# A nanobody against a TetR family transcriptional regulator from Junduvirus

Target sequence: MTPVSYTNLNKLLLIRDIQDIAKTYINDDRSCRWIWKNKIADVYHIGYVTFMNYISVPSINAKIDEAIAKRESLNTKFKY

Starting nanobody, numbered sequentially along the chain: EVQLVESGGGLVQAGGSLRLSCVASGISDYRHSGAWYRQPPGNERDWVATIGERGTDYADSVKGRFTVSRDNAKNTLYLQMNSLEPEDTATYYCWDLSRSIWGQGTLVTVSS

A model of the two together, with the target as the first chain:
């Protein structure tokens, strides 16, 4: 399992936000392209393919928890 | 409890065709959203096609060659792949958007 870096935490949080938006609008007769065009593109400035790849990332909360734990470990090791 | 099982992969020559199937178990209404992704060797998983209630959508690299469809009576998604190229070599996965679950994958190898 590849460790998650500090910069990856910000990306993981963005991915989770986008997943939450997609979950909100799915199952209301809306296509993934409709959700992207109407809720995502102008706010997050990502393309449709990137959107489709982000909403499919598995275990996003576990990945975020791991990234937070790693960030805290690094801060402890590099006290200034 | 929901499972997705892909099948239909194999070895095929360039220019050939394959039809992949994704059978869902534990789902009684597999009609809202389904998608196909692929993972080429040594690369990340990439979106290929989506089928929803309002229609289908395709990545540019497969438009005109691949067709996604479904049979709600069988709880099955299909990916018809025509005019296959070596660049289509990958493990193909189906994904259920509503439940965020993956199948195990089926390997497609396209030889030149």
């Amino acid at each position: 399992m590849t460790p998650v870096s500090y910069t990856n935490l910000n990306k993981l949080l963005l991915i989770r936000d986008i997943q939450d938006i997609a979950k909100t609008y799915i199952n209301d007769d809306r296509s993934c392209r409709w959700i992207w065009k109407n809720k995502i593109a102008d706010v997050y400035h990502i393309g449709y393919v990137t959107f489709m790849n982000y909403i499919s990332v598995p275990s996003i909360n576990a990945k975020i928890d791991e990234a937070i734990a790693k960030r805290e470990s690094l801060n402890t090791k590099f006290k200034y | 409890e929901v499972q997705l099982v892909e099948s239909g992969g194999g070895l095929v020559q360039a220019g050939g065709s394959l039809r992949l199937s994704c059978v869902a178990s534990g789902i009684s209404d597999y009609r809202h959203s389904g998608a196909w992704y692929r993972q080429p060797p040594g690369n990340e998983r990439d979106w290929v096609a989506t089928i929803g209630e309002r229609g289908t959508d395709y990545a540019d690299s497969v438009k005109g060659r691949f067709t996604v469809s479904r049979d709600n009576a069988k709880n099955t998604l299909y990916l018809q792949m025509n005019s296959l190229e070596p660049e289509d070599t990958a493990t193909y996965y189906c994904w259920d958007l509503s439940r965020s679950i993956w199948g195990q994958g089926t390997l497609v190898t396209v030889s030149s």

All structures and binding effects described here are computed predictions, not measurements.

## CDR2 and the neighbouring loops

Problem 1. What happens when the binder's Arg54 goes to Lys in CDR2 and Ser98 to Asp in CDR3?

Solution. The pair is predicted to be neutral, and the starting nanobody remains the working design. Arg54 has no stable contact, whereas Lys54 rests against the target's loop residue Asp29. Asp98, like the serine, only grazes the target's Ile26.

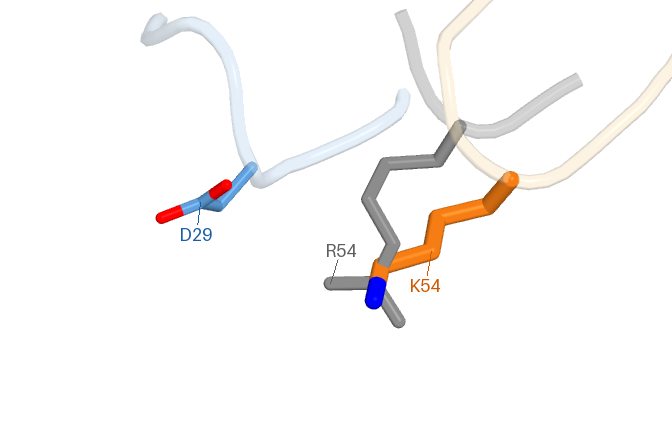
Arg54 to Lys beside the target's Asp29, with the old side chain gray, the new one orange and target residues blue. Throughout, dashed lines are the polar contacts of just the one model drawn; some don't hold up in repeat predictions, and the text doesn't count them.

Problem 2. How does the binder fare with Ser33 to Lys in CDR1 and Asp57 to Tyr in CDR2?

Solution. It is less likely to bind, by the model, so neither replacement stays. No reliable pose emerges. Ser33 has no lasting contact to lose, but Asp57 forms a salt bridge with the target's Arg33 and lies against its Tyr48. Uncharged tyrosine cannot supply that bridge, a plausible cause.

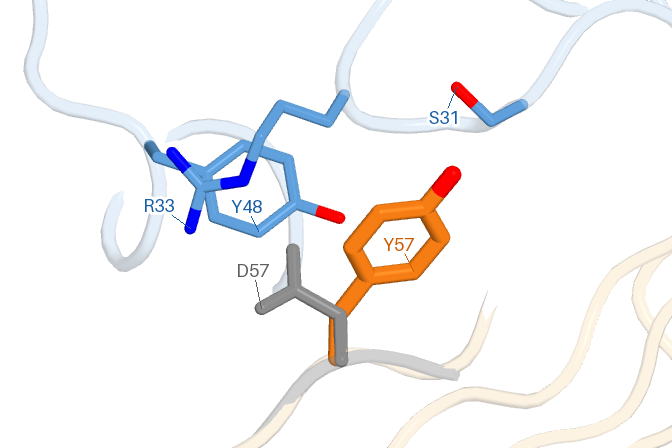
Asp57 to Tyr, overlaid on the earlier pose, with the target's Ser31, Arg33 and Tyr48.

Problem 3. What follows from Asp57 to Trp in the binder's CDR2, with Leu97 to Lys in CDR3?

Solution. The result is a predicted loss, and both are dropped. The model cannot place this variant confidently. Tryptophan removes the charge that pairs with the target's Arg33, while lysine brings a charge where Leu97 meets the target's hydrophobic Ile26 and Ile55. Either could be responsible.

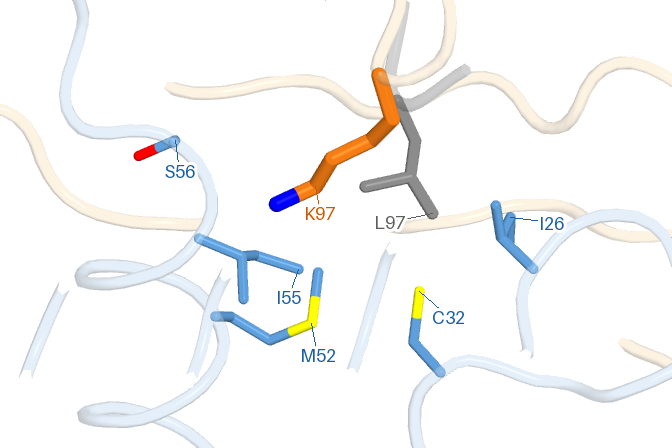
Leu97 to Lys, overlaid on the earlier pose, near the target's Ile26, Cys32 and Ile55.

Problem 4. What if the binder takes both Arg54 to Lys and Asp57 to Lys in CDR2?

Solution. This is predicted to be deleterious and is not kept. Again the pose is uncertain. Lys54 is tolerated in trial 1, so suspicion falls on Lys57, which would face the target's positive Arg33 with a like charge.

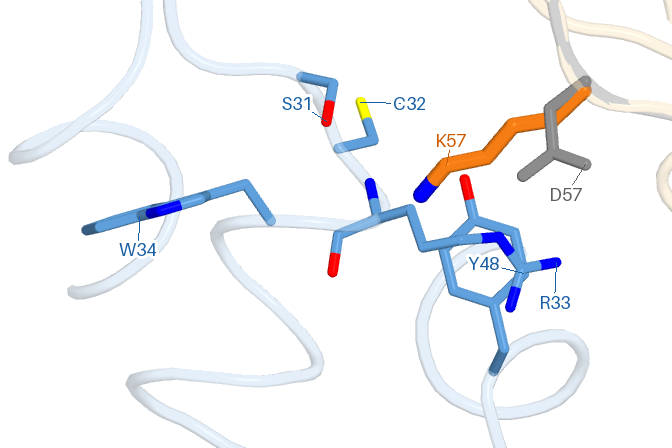
Asp57 to Lys, overlaid on the earlier pose, near the target's Arg33, Trp34 and Tyr48.

## The surface around the target's Ile26 and Cys32

Problem 5. What do Leu97 to Phe and Ser98 to Lys do in the binder's CDR3?

Solution. They give a predicted gain, and both enter the working design. Phe97 keeps leucine's contacts with the target's Ile26 and Ile55 and also reaches Ala22, Cys32 and Ile35. Lys98 exchanges serine's faint contact for a salt bridge with the target's Asp28. Wider hydrophobic packing and charge pairing could each contribute.

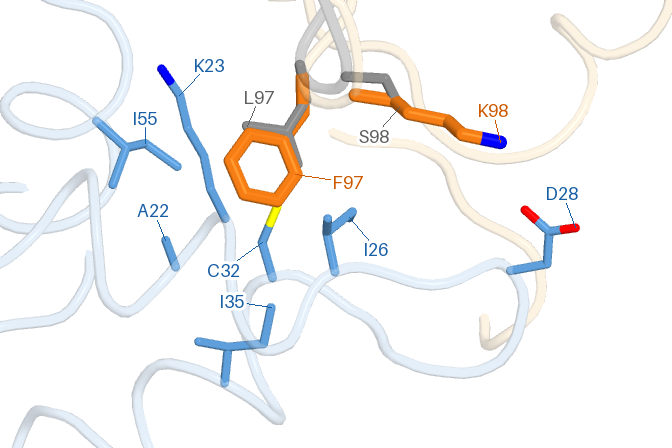
Leu97 to Phe and Ser98 to Lys among the target's Ala22, Ile26, Asp28, Cys32, Ile35 and Ile55.

Problem 6. How does the binder respond to Gly52 to Asp in CDR2 and Phe97 to Ile in CDR3?

Solution. The pair is predicted to be beneficial, and both are carried forward. Gly52 has no stable contact, and Asp52 just brushes the target's Ser31 and Cys32. Ile97 gives up the ring's broad reach and packs only against the target's Cys32. These contacts do not explain the gain.

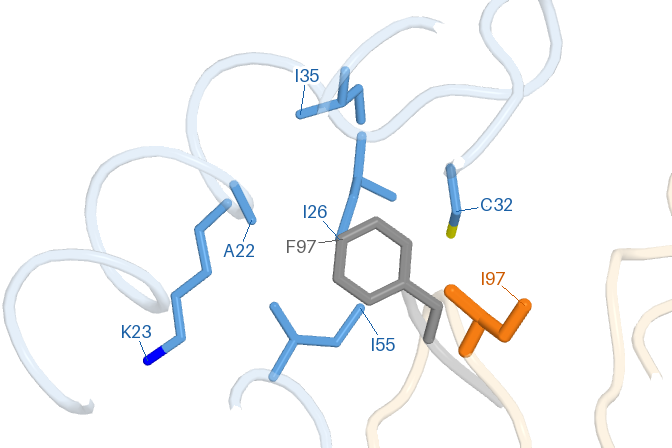
Phe97 to Ile, with the target's Ala22, Ile26, Cys32, Ile35 and Ile55.

## CDR2 beside the target's Ser31, Tyr48 and Met52

Problem 7. What comes of Arg54 to Phe and Asp57 to Ser in the binder's CDR2?

Solution. The model predicts a loss, so the working design stands. Arg54, which now hydrogen-bonds to the backbone of the target's Asp29, gives way to a ring lying on the target's Arg33 and Trp34. Ser57 loses the Arg33 salt bridge. The binder shifts: its His32 and Glu53 find contacts, but its framework Asp46 loses a hydrogen bond to the target's Asn53. The new contacts apparently do not compensate.

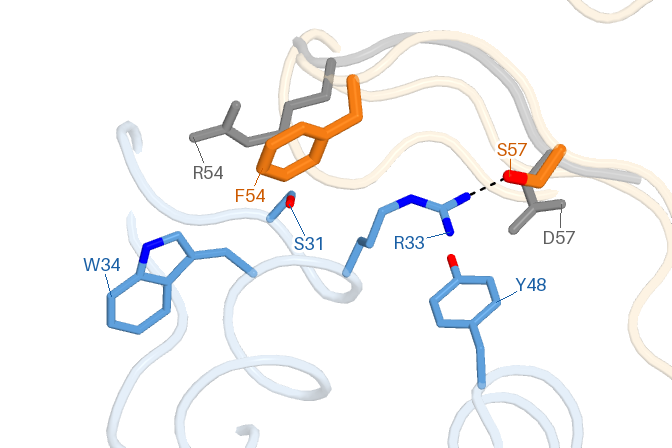
Arg54 to Phe and Asp57 to Ser, with the old binder overlaid on the new pose, near the target's Ser31, Arg33, Trp34 and Tyr48.

Problem 8. What about Arg54 to Ser and Asp57 to Asn at the same binder positions?

Solution. This variant is less likely to bind, by the model, and is set aside. Ser54 loses the backbone bond to the target's Asp29 and only skims Ser31, and the binder's Asp46 bond disappears. Asn57 touches the target's Tyr48 and hydrogen-bonds to Arg33, but lacks aspartate's charge. A neutral hydrogen bond may be a poor substitute for the salt bridge.

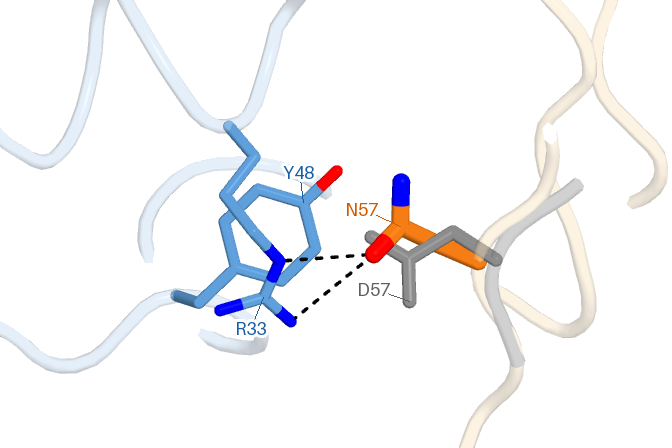
Asp57 to Asn beside the target's Arg33 and Tyr48.

Problem 9. What is the effect of Thr50 to Ser and Asp52 to Ser in the binder's CDR2?

Solution. It is predicted to be deleterious, and neither is kept. Thr50 grazes the target's Met52, and Ser50 is similarly distant from Met52 and Tyr48. Ser52 settles against the target's Ser31, which aspartate only brushes. These small changes explain little, though the binder's Asp46 again loses its bond to the target's Asn53.

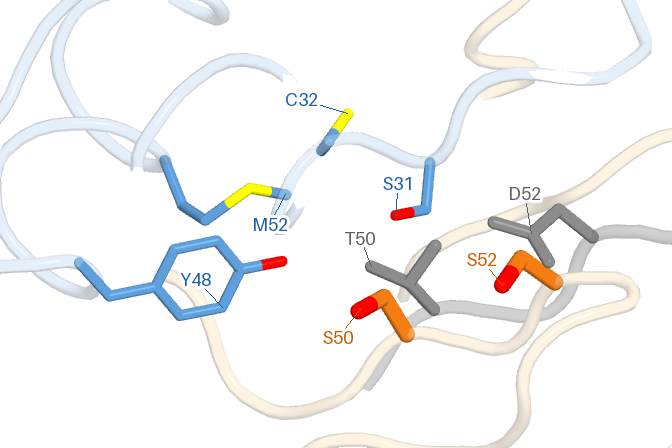
Asp52 to Ser and Thr50 to Ser near the target's Ser31, Cys32, Tyr48 and Met52.

Problem 10. How do Ser33 to Asn in the binder's CDR1 and Thr50 to Val in CDR2 turn out?

Solution. Together they are a predicted gain and join the working design. Valine has a methyl in place of threonine's hydroxyl and packs against the target's Met52, a plausible hydrophobic match. Asn33, like serine, makes no stable contact. The binder's Asp52 gains a hydrogen bond to the backbone of the target's Cys32, Lys98 switches from the target's Asp28 to Asp29, and Arg54 loses its backbone bond. Neither replacement can take sole credit.

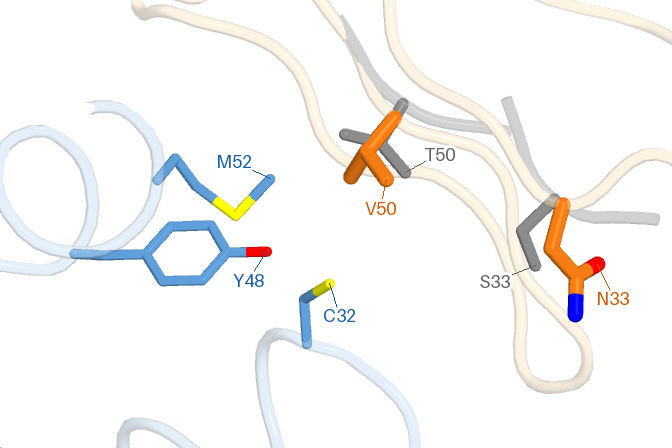
Thr50 to Val and Ser33 to Asn, with the target's Cys32, Tyr48 and Met52.

## Where CDR2 and CDR3 meet the target's helices and loop

Problem 11. What happens with Gly55 to Ser in the binder's CDR2 and Ile97 to Phe in CDR3?

Solution. A loss is predicted, so both are discarded. Ser55 grazes the target's Ser31, where glycine has no stable contact. Ile97 now packs against the target's Ile26 and Cys32, and Phe97 adds Ala22, Ile35 and Ile55. The binder's Asn33 gains contacts, but Asp46 and Asp52 lose their hydrogen bonds and Lys98 its salt bridge. The ring may disturb these polar pairings, or the loop may need glycine's flexibility.

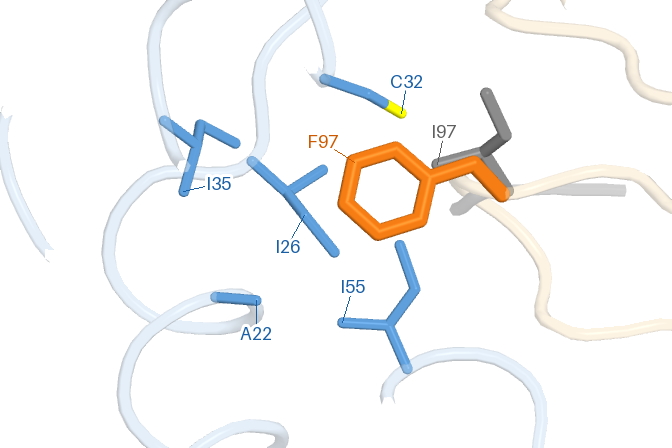
Ile97 to Phe among the target's Ala22, Ile26, Cys32, Ile35 and Ile55.

Problem 12. How does the binder take Asp57 to Glu in CDR2 with Trp95 to Met in CDR3?

Solution. The pair is predicted to be deleterious and is left behind. Glu57 preserves aspartate's salt bridge with the target's Arg33 and hydrogen bond to Tyr48. Trp95 covers the target's Ile55 and Ser56, whereas Met95 hardly reaches Ile55, making the missing ring the likelier cause. The binder's Tyr37, Asp46 and Asp52 also lose hydrogen bonds, although Asn33 and Lys98 gain contacts.

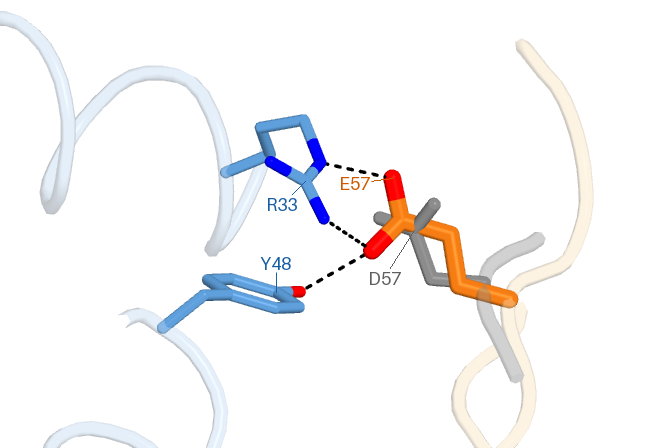
Asp57 to Glu beside the target's Arg33 and Tyr48.

Problem 13. What results from Asp52 to Leu in the binder's CDR2 and Lys98 to Arg in CDR3?

Solution. The predicted loss is large, and the working design is unchanged. Leu52 still touches the target's Ser31, but its side chain cannot hydrogen-bond to the Cys32 backbone. Arg98 stays positive, yet abandons the target's Ile26 and Asp29 and only brushes Asn27. The binder's Arg54 regains its backbone bond, apparently too little to compensate.

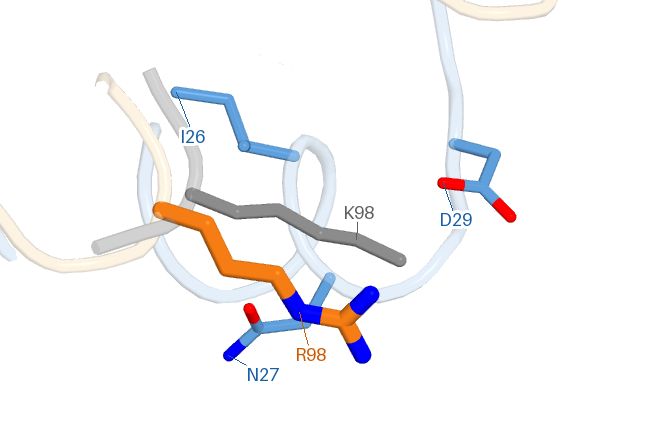
Lys98 to Arg near the target's Ile26, Asn27 and Asp29.

Problem 14. Where do Val50 to Leu and Asp57 to Ser in CDR2 leave the binder?

Solution. It is far less likely to bind, by the model, so neither stays. Leu50 extends from the target's Met52 to Cys32, but Ser57 scarcely reaches the target's Arg33 and Tyr48. The binder's Tyr37, Asp46 and Lys98 lose polar contacts too. The missing acid is a likely cause, and crowding by leucine may add to it.

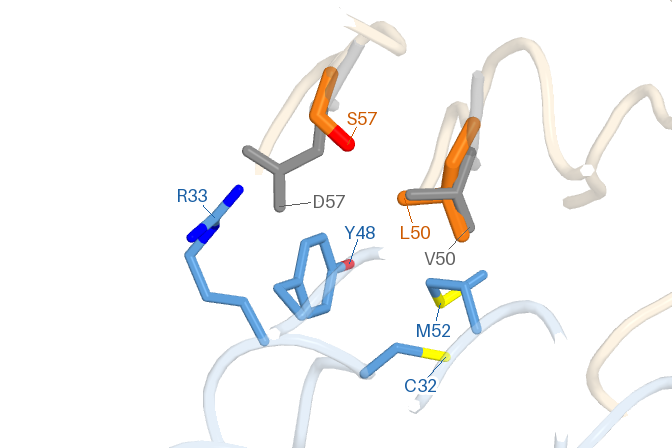
Val50 to Leu and Asp57 to Ser, with the target's Cys32, Arg33, Tyr48 and Met52.

Problem 15. What do Asp57 to Ala in the binder's CDR2 and Ile97 to Leu in CDR3 bring?

Solution. They are predicted to be strongly deleterious and are dropped. Leu97 keeps isoleucine's contacts and adds the target's Ala22, but alanine can bond with neither the target's Arg33 nor Tyr48. The pose moves, the binder's Tyr37 and Trp102 lose hydrogen bonds to the target's Ser56, and Lys98 returns to the target's Asp28. This suggests that Asp57 helps position the whole binder.

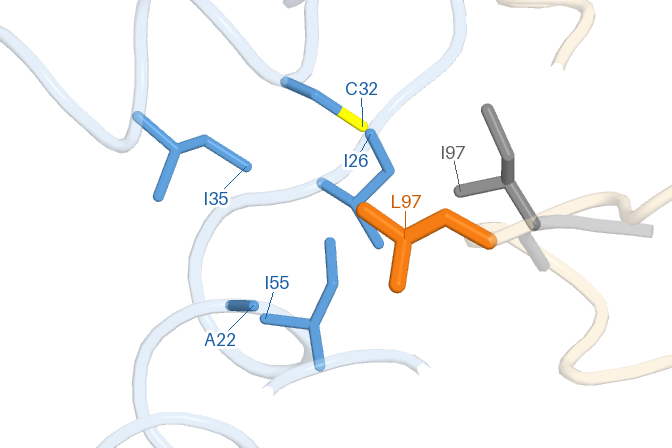
Ile97 to Leu among the target's Ala22, Ile26, Cys32, Ile35 and Ile55.

Problem 16. How do Val50 to Phe in the binder's CDR2 and Ile97 to Tyr in CDR3 perform?

Solution. They produce a large predicted loss and are not adopted. Phe50 adds the target's Cys32 to its Met52 contact. Tyr97 adds the target's Ala22 and Ile55 and hydrogen-bonds to the Ala22 backbone. However, the binder's Asp46 and Asp52 lose their hydrogen bonds. Both rings touch Cys32, so they may crowd that surface.

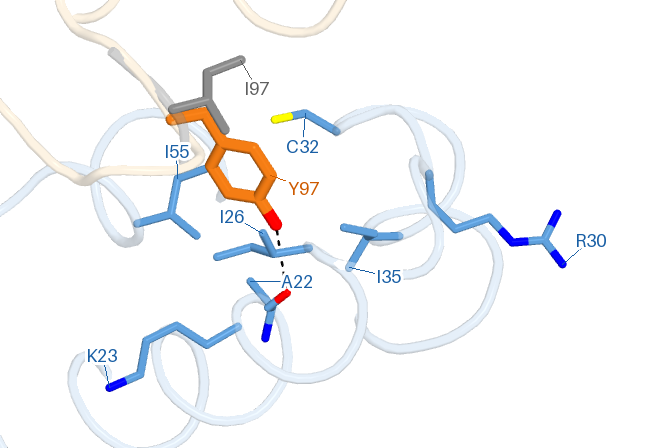
Ile97 to Tyr near the target's Ala22, Ile26, Cys32 and Ile55.

Problem 17. What if the binder's Asp57 goes to Leu in CDR2 and Lys98 to Asn in CDR3?

Solution. The variant is much less likely to bind, by the model, and is discarded. It has no dependable pose. The replacements remove the charges that pair with the target's Arg33 and Asp29, respectively, and this trial cannot separate their effects.

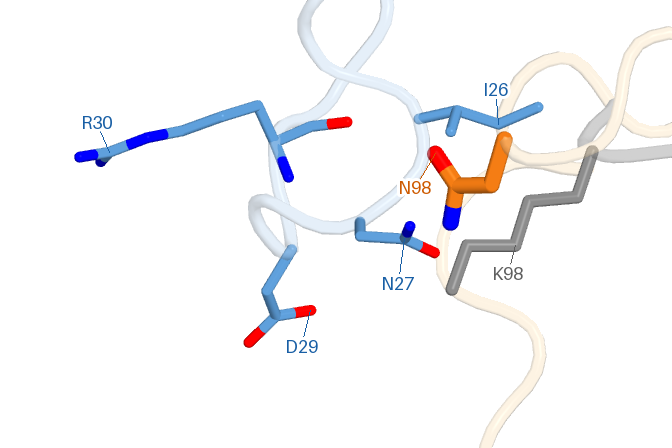
Lys98 to Asn, with the target's Ile26, Asn27, Asp29 and Arg30.

Problem 18. What follows from Arg54 to Ser in the binder's CDR2 and Lys98 to Met in CDR3?

Solution. The pair is predicted to be neutral, and the working design stays. Arg54 touches the target's Ser31 but lies near the like-charged Arg30; Ser54 removes that repulsion and hydrogen-bonds to Ser31. Met98 keeps lysine's packing against the target's Ile26 without the Asp29 salt bridge. Either the effects cancel or neither matters much.

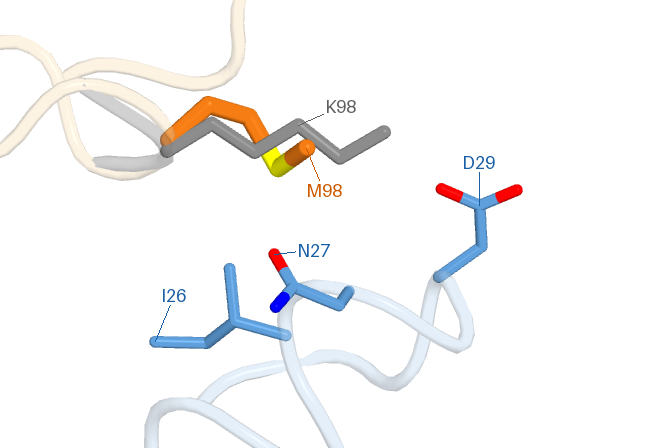
Lys98 to Met beside the target's Ile26, Asn27 and Asp29.

Problem 19. How does the binder fare with Val50 to Thr in CDR2 and Ser100 to Asn in CDR3?

Solution. The outcome is a predicted loss, so neither is kept. Position 100 makes no stable contact either way, while Thr50 loosens valine's contact with the target's Met52. The binder's Asn33 gains a hydrogen bond, but Tyr37, Asp46 and Asp52 lose theirs. With trial 10, this suggests a preference for valine over threonine.

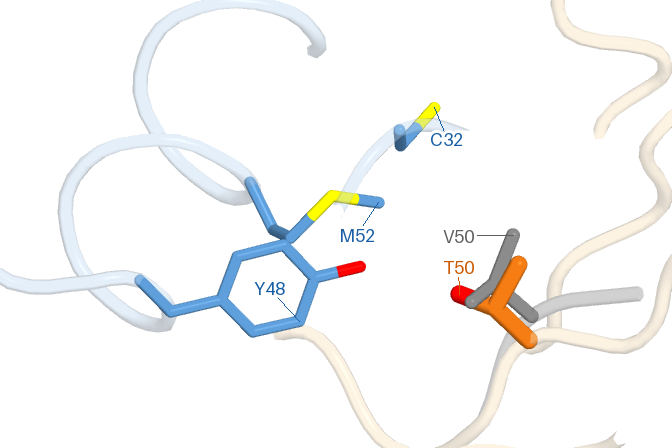
Val50 to Thr near the target's Cys32, Tyr48 and Met52.

## The whole interface

The best design comes from trial 10. It carries Ser33 to Asn, Thr50 to Val, Gly52 to Asp, Leu97 to Ile and Ser98 to Lys. By the model, it is far more likely to bind than the starting nanobody, and its interface is confidently placed.

Final sequence: EVQLVESGGGLVQAGGSLRLSCVASGISDYRHNGAWYRQPPGNERDWVAVIDERGTDYADSVKGRFTVSRDNAKNTLYLQMNSLEPEDTATYYCWDIKRSIWGQGTLVTVSS

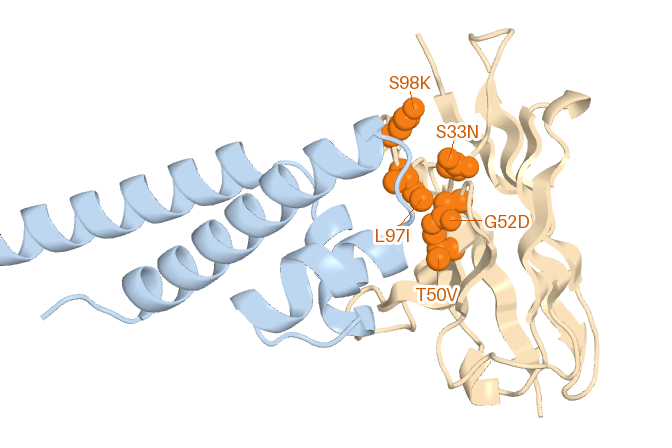
The final complex, with the target pale blue, the binder pale orange and side chains that differ from the start as orange spheres.

Because replacements come in pairs, preferences at single positions are inferences. The predictions most consistently favor an acid at binder position 57, facing the target's Arg33 and Tyr48. Every variant without Asp57 fares worse, although glutamate preserves its contacts.

They also favor an aromatic face on the target's helix from Tyr48 to Ser56. The binder's Trp95 covers Ile55 and Ser56, and the framework residues Tyr37, Trp47 and Trp102, never replaced, pack and hydrogen-bond along that helix, with Asp46 bonding to the target's Asn53.

Nearby, the model favors compact hydrophobic side chains: the binder's Val50 against the target's Met52, and Ile97 against Ile26 and Cys32. The binder's Asp52 offers a hydrogen-bond acceptor to the Cys32 backbone. Lys98 pairs with the target's Asp29, but methionine there is tolerated alongside Ser54, and position 54 appears permissive.

The predictions argue against removing the charge at binder position 57, shrinking Trp95, or putting rings at both 50 and 97, where extra packing comes with the loss of hydrogen bonds elsewhere.